Researcher: The target is Cas2, a CRISPR-associated endoribonuclease. Its sequence is: MIDLLVCYDVKTETEAGRRRLRRVAKICVAHGQRVQNSVFEVGVTDVQLLQLREKLLNAMDVTEDSIRIYRLRQPREKFVEAHGVDKYMDFSEPLIL

The binder is an antibody Fv, starting from: VH: EVQLVQSGAEVKKPGESLKISCKGSGYSFADDWFGWVRQMPGKGLEWMGIIDLSIGATRYSPSFQGQVTISADKSITTAYLQWSSLKASDTAMYYCAREEETEDYTTTWLWGQGTLVTVSS VL: DIVMTQTPLSSPVTLGQPASISCRSSQSLLYFYLGNELSWLQQRPGQPPRLLIYEGSYRYSGVPDRFSGSGAGTDFTLKISRVEAEDVGVYYCMQTFQFPPTFGGGTKVEIK

Modelled complex:
Amino acid sequence: MIDLLVCYDVKTETEAGRRRLRRVAKICVAHGQRVQNSVFEVGVTDVQLLQLREKLLNAMDVTEDSIRIYRLRQPREKFVEAHGVDKYMDFSEPLIL
Amino acid sequence: EVQLVQSGAEVKKPGESLKISCKGSGYSFADDWFGWVRQMPGKGLEWMGIIDLSIGATRYSPSFQGQVTISADKSITTAYLQWSSLKASDTAMYYCAREEETEDYTTTWLWGQGTLVTVSS
Amino acid sequence: DIVMTQTPLSSPVTLGQPASISCRSSQSLLYFYLGNELSWLQQRPGQPPRLLIYEGSYRYSGVPDRFSGSGAGTDFTLKISRVEAEDVGVYYCMQTFQFPPTFGGGTKVEIK
Repeated sequence: MIDLLVCYDVKTETEAGRRRLRRVAKICVAHGQRVQNSVFEVGVTDVQLLQLREKLLNAMDVTEDSIRIYRLRQPREKFVEAHGVDKYMDFSEPLIL
Repeated sequence: EVQLVQSGAEVKKPGESLKISCKGSGYSFADDWFGWVRQMPGKGLEWMGIIDLSIGATRYSPSFQGQVTISADKSITTAYLQWSSLKASDTAMYYCAREEETEDYTTTWLWGQGTLVTVSS
Repeated sequence: DIVMTQTPLSSPVTLGQPASISCRSSQSLLYFYLGNELSWLQQRPGQPPRLLIYEGSYRYSGVPDRFSGSGAGTDFTLKISRVEAEDVGVYYCMQTFQFPPTFGGGTKVEIK
């Protein structure tokens, strides 16, 4: 399993851009845990990563939007610090399968 | 037109296995995922989990992790919900659902008709 | 999980009079400055749920304009300006901000 941090910035000046934002967010909510408004922690296999990337690329506009996918060092709880008010889910919950 | 059609009602005894289905039809499967929702008699709605057919990933709500198995057959666009050993407390209506963007780019929630599962001695 | 608290549990209403349903989330559902990840569903007796309001305030296509949603962040309201006989059923708020989606406990609207 690979732990990812998915970060996105979708241009929302048009209705089409707002639709893309909703689609990108929906993909991320379905497959990950929101840790900030446009930042998700996602756990995947190597095969699932390829398919998730394709799904995100199909939802975005590469000329206007930005998506970054970082591979996190495992175990996630050892290499992630969280401070302050947190909408963040408990690390003990499964992220994926 | 996208539709979700579920398998028929089931009457079972405790300890029996069961697998119910939800078949999607229509052109709009861009997201290719299905969710399962439980409604116990006289109670509200509870999200059980999802399966994304395009990624081959399942995800369970915490209270349902290890209690049921969600699976799919992508070749017939069908999701499944199954129990290895039913309990009386599994008596409920089970809905499949998915969020979908319509042709006019509004959001909708598609719901199957429901599958009533009754588990009694 | 995000807890959705819905009031009242039951709302008996005289035909033609307004009904108001409240939903409160345990954390903000506001997605940036763009919208709230909150939907209102209607479940008529013996039927599956159906969508009424999405993103806190937008009526889904074909939903009568007597239904309106308002609120933001943690506090949301569904209003029916003039209750009709076909509005009998149970109403749920649902958040999709964080997995798993969670529902309010439901509000039964009935004619008294």

Where does it sit?

Modeller: On a largely helical surface rich in arginine and lysine, with an adjoining strand and loops. Every structure and outcome here is computed from a model of the interface rather than measured. Numbering runs sequentially along each chain, not by an antibody scheme.

Researcher: Call the best design so far the parent. What does light-chain Ser28Phe/Phe99Asn do?

Modeller: It is predicted to impair binding severely. In the parent, light-chain Ser28 grazes target Lys87, and light-chain Phe99 brushes target Val29, Gly32 and Gln33. The mutant cannot be placed reliably, and those faint contacts don't explain why.

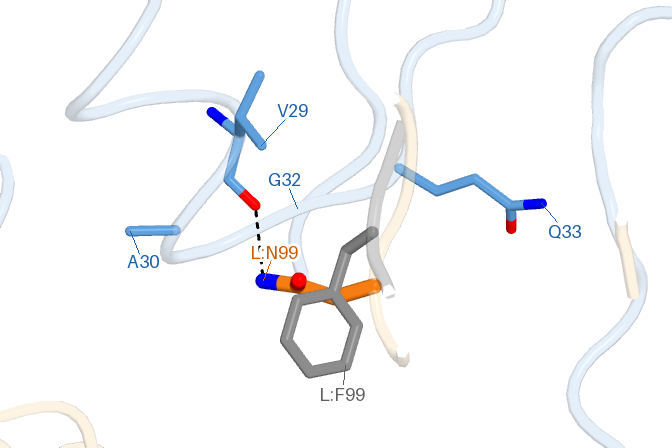
Light-chain Phe99Asn, with the old side chain gray, the new one orange, and target Val29, Gly32 and Gln33 blue. Throughout, dashed lines are the polar contacts of just the one model drawn; only those that persist from model to model count as bonds in the text.

Researcher: And heavy-chain Ala30Glu/Ala57Gly/Glu99Arg/Tyr105Glu?

Modeller: Computed binding goes down sharply, with no dependable pose. Heavy-chain Glu99 rests against target Lys26 in the parent, so arginine there may be repelled, though this mutant doesn't isolate that effect.

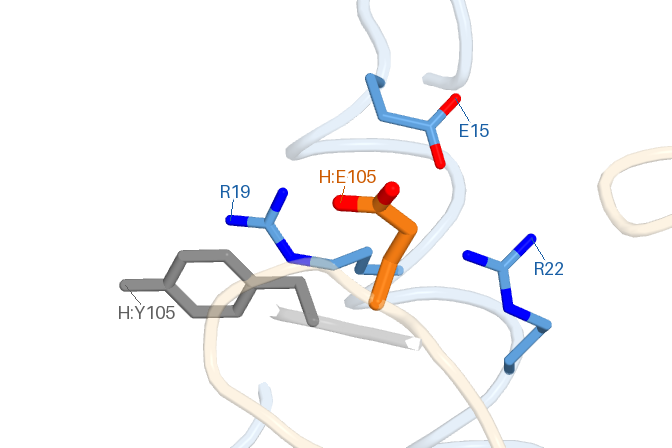
Heavy-chain Tyr105Glu, laid onto the parent's pose, near target Glu15, Arg19 and Arg22.

Researcher: What about heavy-chain Tyr105Asp with light-chain Leu34Ile?

Modeller: Predicted binding is about the same, so the parent stays. In CDR-H3, Asp105 keeps tyrosine's packing against target Arg19 and adds a salt bridge. Light-chain residue 34 trades target Thr12 for Arg18, and a contact with target Lys87 disappears. Gains and losses may cancel.

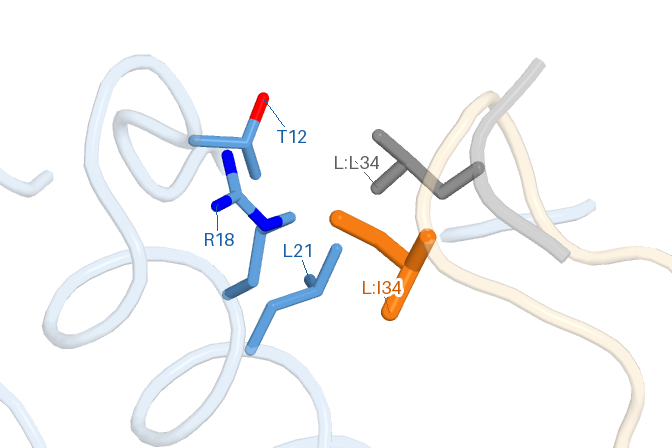
Light-chain Leu34Ile beside target Thr12, Arg18 and Leu21.

Researcher: Heavy-chain Asp31Met/Asp52Ile with light-chain Phe97Leu/Phe99Leu?

Modeller: That comes out far behind in the prediction, with its placement uncertain. The parent's heavy-chain Asp52, in CDR-H2, hydrogen-bonds to target His31 and pairs with target Lys55. An isoleucine side chain can do neither, which may contribute.

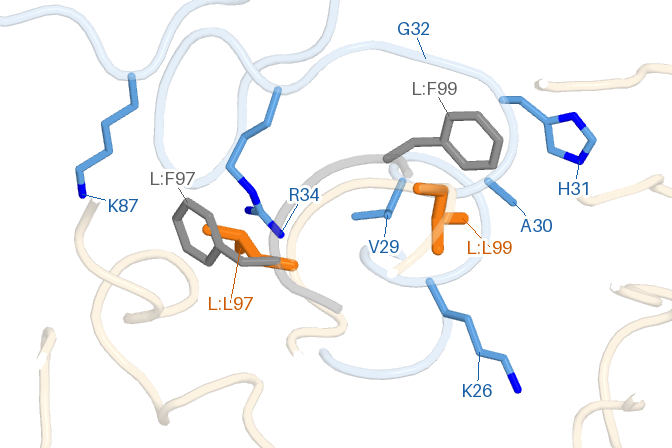
Light-chain Phe97Leu/Phe99Leu, laid onto the parent's pose, near target Val29, Arg34 and Lys87.

Researcher: How does light-chain Tyr31Pro/Gln98Asn fare?

Modeller: It is predicted to improve binding and becomes the parent. In CDR-L1, Pro31 gives up tyrosine's hydrogen bonds to target Tyr8 and Ser38, while Asn98 in CDR-L3 bonds to target Arg34 in place of glutamine's bond to its backbone. The pose shifts, bringing light-chain Tyr33 against target Thr12 and light-chain Leu34 against target Arg22. That repositioning may help, but the contacts don't readily explain the gain.

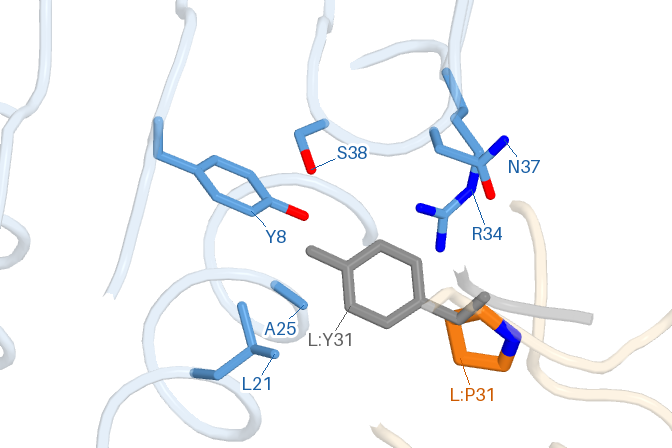
Light-chain Tyr31Pro among target Tyr8, Asn37 and Ser38.

Researcher: And heavy-chain Asp31Arg with light-chain Phe97Gly?

Modeller: This is predicted to diminish binding greatly. Heavy-chain Arg31 puts positive charge near target Arg23. Light-chain Gly97 keeps the backbone hydrogen bond to target Arg34 but lacks the ring that lies against it. Repulsion and lost packing are both plausible causes.

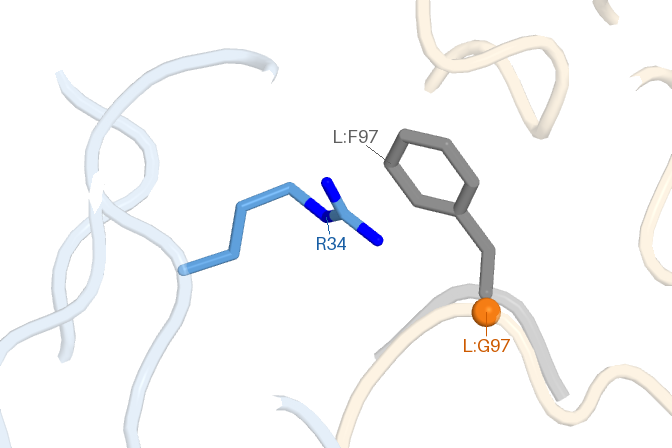
Light-chain Phe97Gly beside target Arg34.

Researcher: What about heavy-chain Glu99Thr with light-chain Thr96Leu?

Modeller: Computed binding goes down. Neutral heavy-chain Thr99 loses the salt bridge to target Lys26, and heavy-chain Glu101 loses its own to target Arg23. New contacts, including light-chain Leu96 against target Val29, apparently don't compensate.

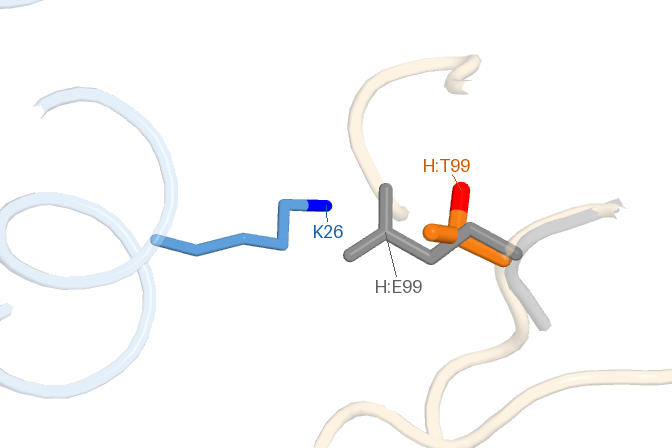
Heavy-chain Glu99Thr beside target Lys26.

Researcher: Heavy-chain Trp33Phe/Ile55Val?

Modeller: It comes out far ahead in the prediction and is the new parent. In CDR-H1, Phe33 keeps target Ala30 and also reaches His31 and Lys55. In CDR-H2, Val55 adds target Gln48 and Leu52 to His31 and Gln51. Smaller hydrophobic side chains may let these loops settle closer to the helices, though neither substitution can be credited alone.

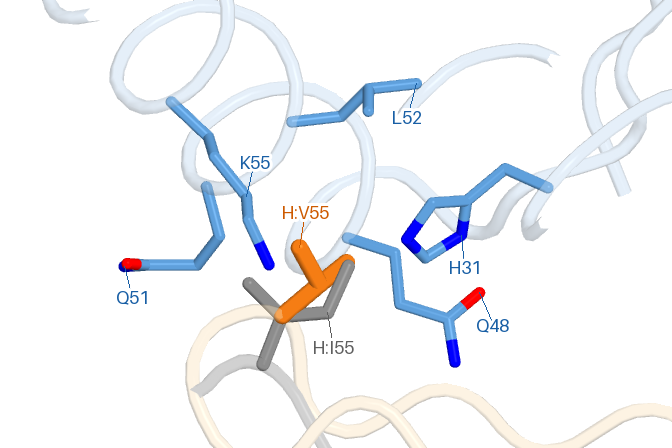
Heavy-chain Ile55Val among target His31, Gln48, Gln51 and Leu52.

Researcher: How about heavy-chain Ala30Val with light-chain Leu34Gly/Glu55Tyr/Asn98Arg?

Modeller: Computed binding goes down steeply. Light-chain Gly34 loses most of leucine's packing against target Leu21 and Arg22, and light-chain Tyr55 touches that arginine without glutamate's salt bridge. Light-chain Arg98 leaves target Arg34 for Tyr88 and Glu93, seemingly too little in return.

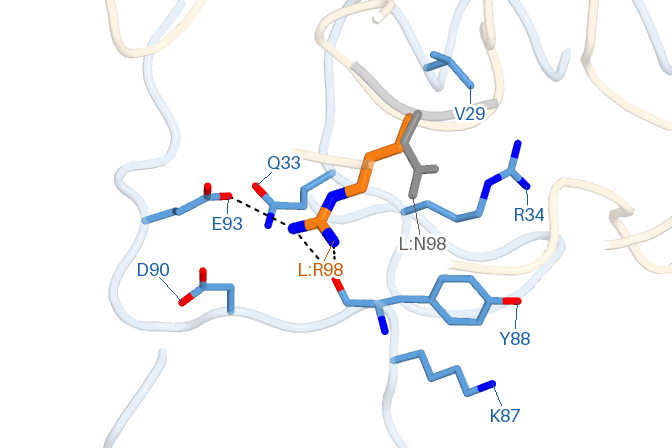
Light-chain Asn98Arg with target Arg34, Tyr88 and Glu93.

Researcher: And heavy-chain Asp52Phe/Thr106Leu with light-chain Phe32Trp/Phe99Arg?

Modeller: The mutant is predicted to impair binding badly, and no trustworthy pose emerges. It removes the side chains linking heavy-chain Asp52 to target His31 and Lys55, and heavy-chain Thr106 to target Arg22. It also adds bulk near target Asn37 and positive charge facing a basic surface. Any of these could matter.

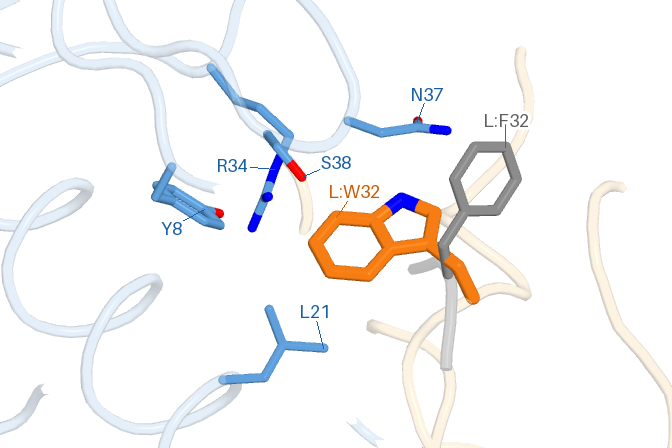
Light-chain Phe32Trp near target Tyr8, Asn37 and Ser38.

Researcher: What happens with heavy-chain Val55Tyr/Thr106Asp and light-chain Phe32Tyr/Phe97Glu?

Modeller: They come out far behind in the prediction. The pose shifts, heavy-chain Tyr55 loses target Gln48, and heavy-chain Asp106 loses target Arg22. Light-chain Tyr32 leaves target Asn37, while light-chain Glu97 retains only the backbone bond to target Arg34. Neither new acid forms a salt bridge, so opposite charge seems to need suitable geometry too.

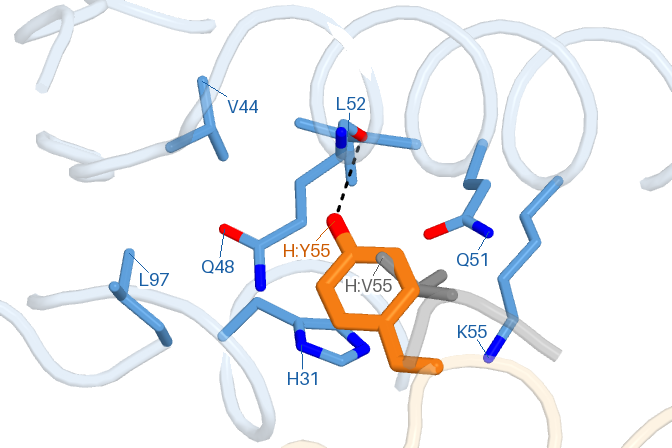
Heavy-chain Val55Tyr among target His31, Gln48, Gln51 and Leu52.

Researcher: Heavy-chain Glu101Gln with light-chain Phe32Asn/Tyr33Asp/Asn98Trp?

Modeller: These are predicted to diminish binding sharply. Heavy-chain Gln101 loses the salt bridge to target Arg19, and light-chain residues 32 and 98 lose hydrogen bonds to target Asn37 and Arg34, respectively. In the shifted pose, light-chain Asp33 reaches target Tyr8 and Arg34, apparently without making up the difference.

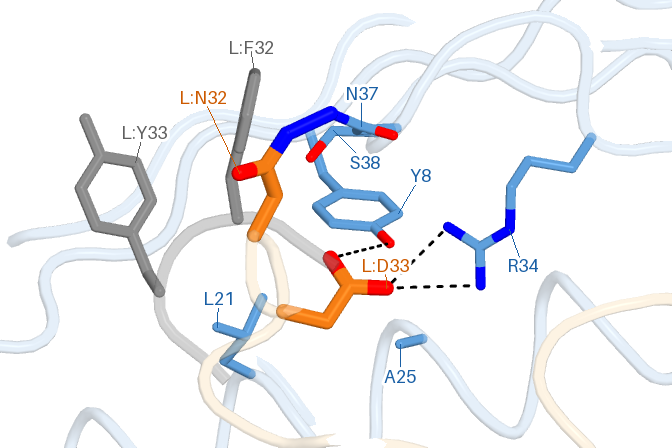
Light-chain Phe32Asn/Tyr33Asp near target Tyr8, Arg34 and Asn37, with the parent laid onto the new pose.

Researcher: And heavy-chain Tyr105Asp with light-chain Leu30Tyr/Tyr33Gly/Leu34Ile?

Modeller: Computed binding goes down. Heavy-chain Asp105 gains a salt bridge to target Arg22, and light-chain Ile34 keeps leucine's partners. However, light-chain Gly33 only skims target Thr12 and Arg18, while light-chain Tyr30 and Phe32 both lose touch with target Asn37. A looser CDR-L1 may be responsible.

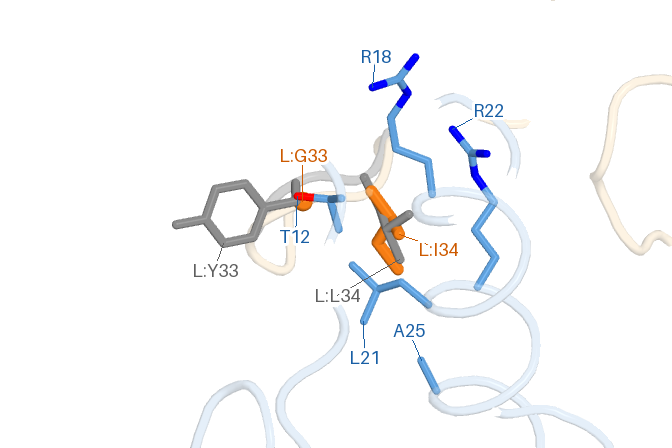
Light-chain Tyr33Gly/Leu34Ile beside target Thr12, Arg18, Leu21 and Arg22.

Researcher: What about heavy-chain Gly56Ser/Tyr105Asp with light-chain Pro31Gln/Tyr33Gly?

Modeller: This mutant is predicted to boost binding and becomes the parent. Where proline merely grazes target Asn37, light-chain Gln31 hydrogen-bonds to target Tyr8, Arg34, Asn37 and Ser38, its amide able to both donate and accept. Heavy-chain Ser56 keeps the backbone bond to target Gln48 and adds a hydrogen bond to Gln51. Heavy-chain Asp105 pairs with target Arg19. The previous mutant shares heavy-chain Tyr105Asp and light-chain Tyr33Gly, so those two don't guarantee a gain.

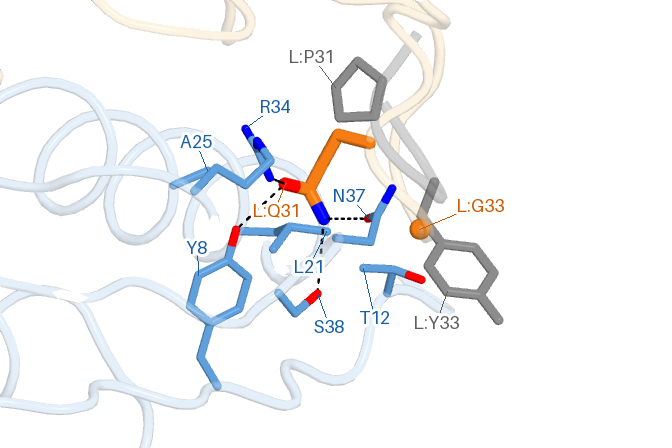
Light-chain Pro31Gln/Tyr33Gly with target Tyr8, Arg34, Asn37 and Ser38.

Researcher: Heavy-chain Glu99Asp with light-chain Gln31Asp?

Modeller: Predicted binding is essentially unchanged, and the parent stays. Heavy-chain Asp99 keeps the salt bridge to target Lys26 and adds one to Arg23. Light-chain Asp31 exchanges glutamine's hydrogen bonds for a salt bridge to target Arg34. The new charge pairs may offset the lost bonds.

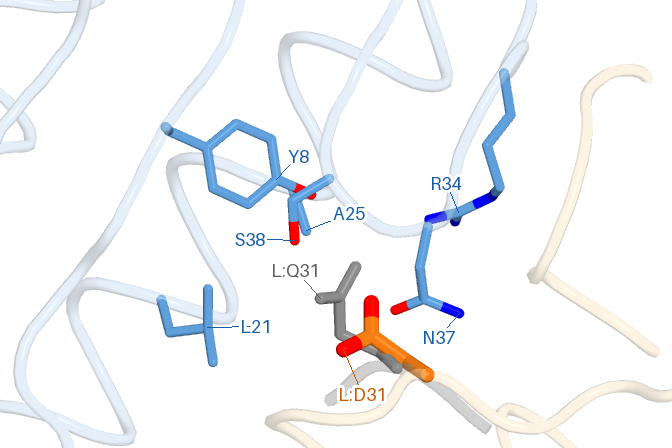
Light-chain Gln31Asp near target Tyr8, Arg34, Asn37 and Ser38.

Researcher: Which design is best overall?

Modeller: The one carrying heavy-chain Trp33Phe/Ile55Val/Gly56Ser/Tyr105Asp and light-chain Tyr31Gln/Tyr33Gly/Gln98Asn. It comes out far ahead of the start in the prediction, with a confidently modelled interface. Its sequence is: VH: EVQLVQSGAEVKKPGESLKISCKGSGYSFADDFFGWVRQMPGKGLEWMGIIDLSVSATRYSPSFQGQVTISADKSITTAYLQWSSLKASDTAMYYCAREEETEDDTTTWLWGQGTLVTVSS VL: DIVMTQTPLSSPVTLGQPASISCRSSQSLLQFGLGNELSWLQQRPGQPPRLLIYEGSYRYSGVPDRFSGSGAGTDFTLKISRVEAEDVGVYYCMQTFNFPPTFGGGTKVEIK

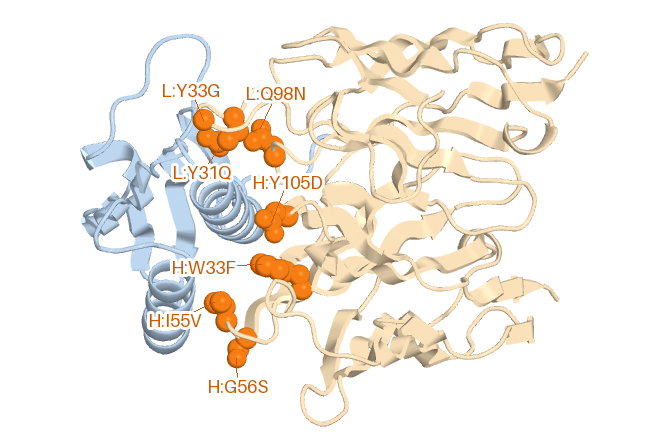
The final complex, with the target pale blue, the binder pale orange, and side chains that differ from the start as orange spheres.

Researcher: So what does this target want from a binder?

Modeller: The predictions favor acids facing its basic helix: heavy-chain Glu99, Glu101 and Asp105 and light-chain Glu55, opposite target Arg18, Arg19, Arg22, Arg23 and Lys26. Around target His31 and Lys55, they favor moderately sized hydrophobic residues, heavy-chain Phe33 and Val55, alongside polar heavy-chain Asp52, Ser54 and Ser56. Heavy-chain Arg59 bonds to the nearby target backbone.

On the light chain, they favor glutamine, or perhaps aspartate, at 31, Phe32 against target Asn37, an aliphatic residue at 34 against target Leu21, and Phe97 with Asn98 at target Arg34.

They disfavor neutralizing the paired acids, introducing arginine near target positive charges, stripping light-chain 34 or 97 to glycine, and enlarging heavy-chain 55 or light-chain 32. Because every mutant combines substitutions, each single-position preference remains an inference.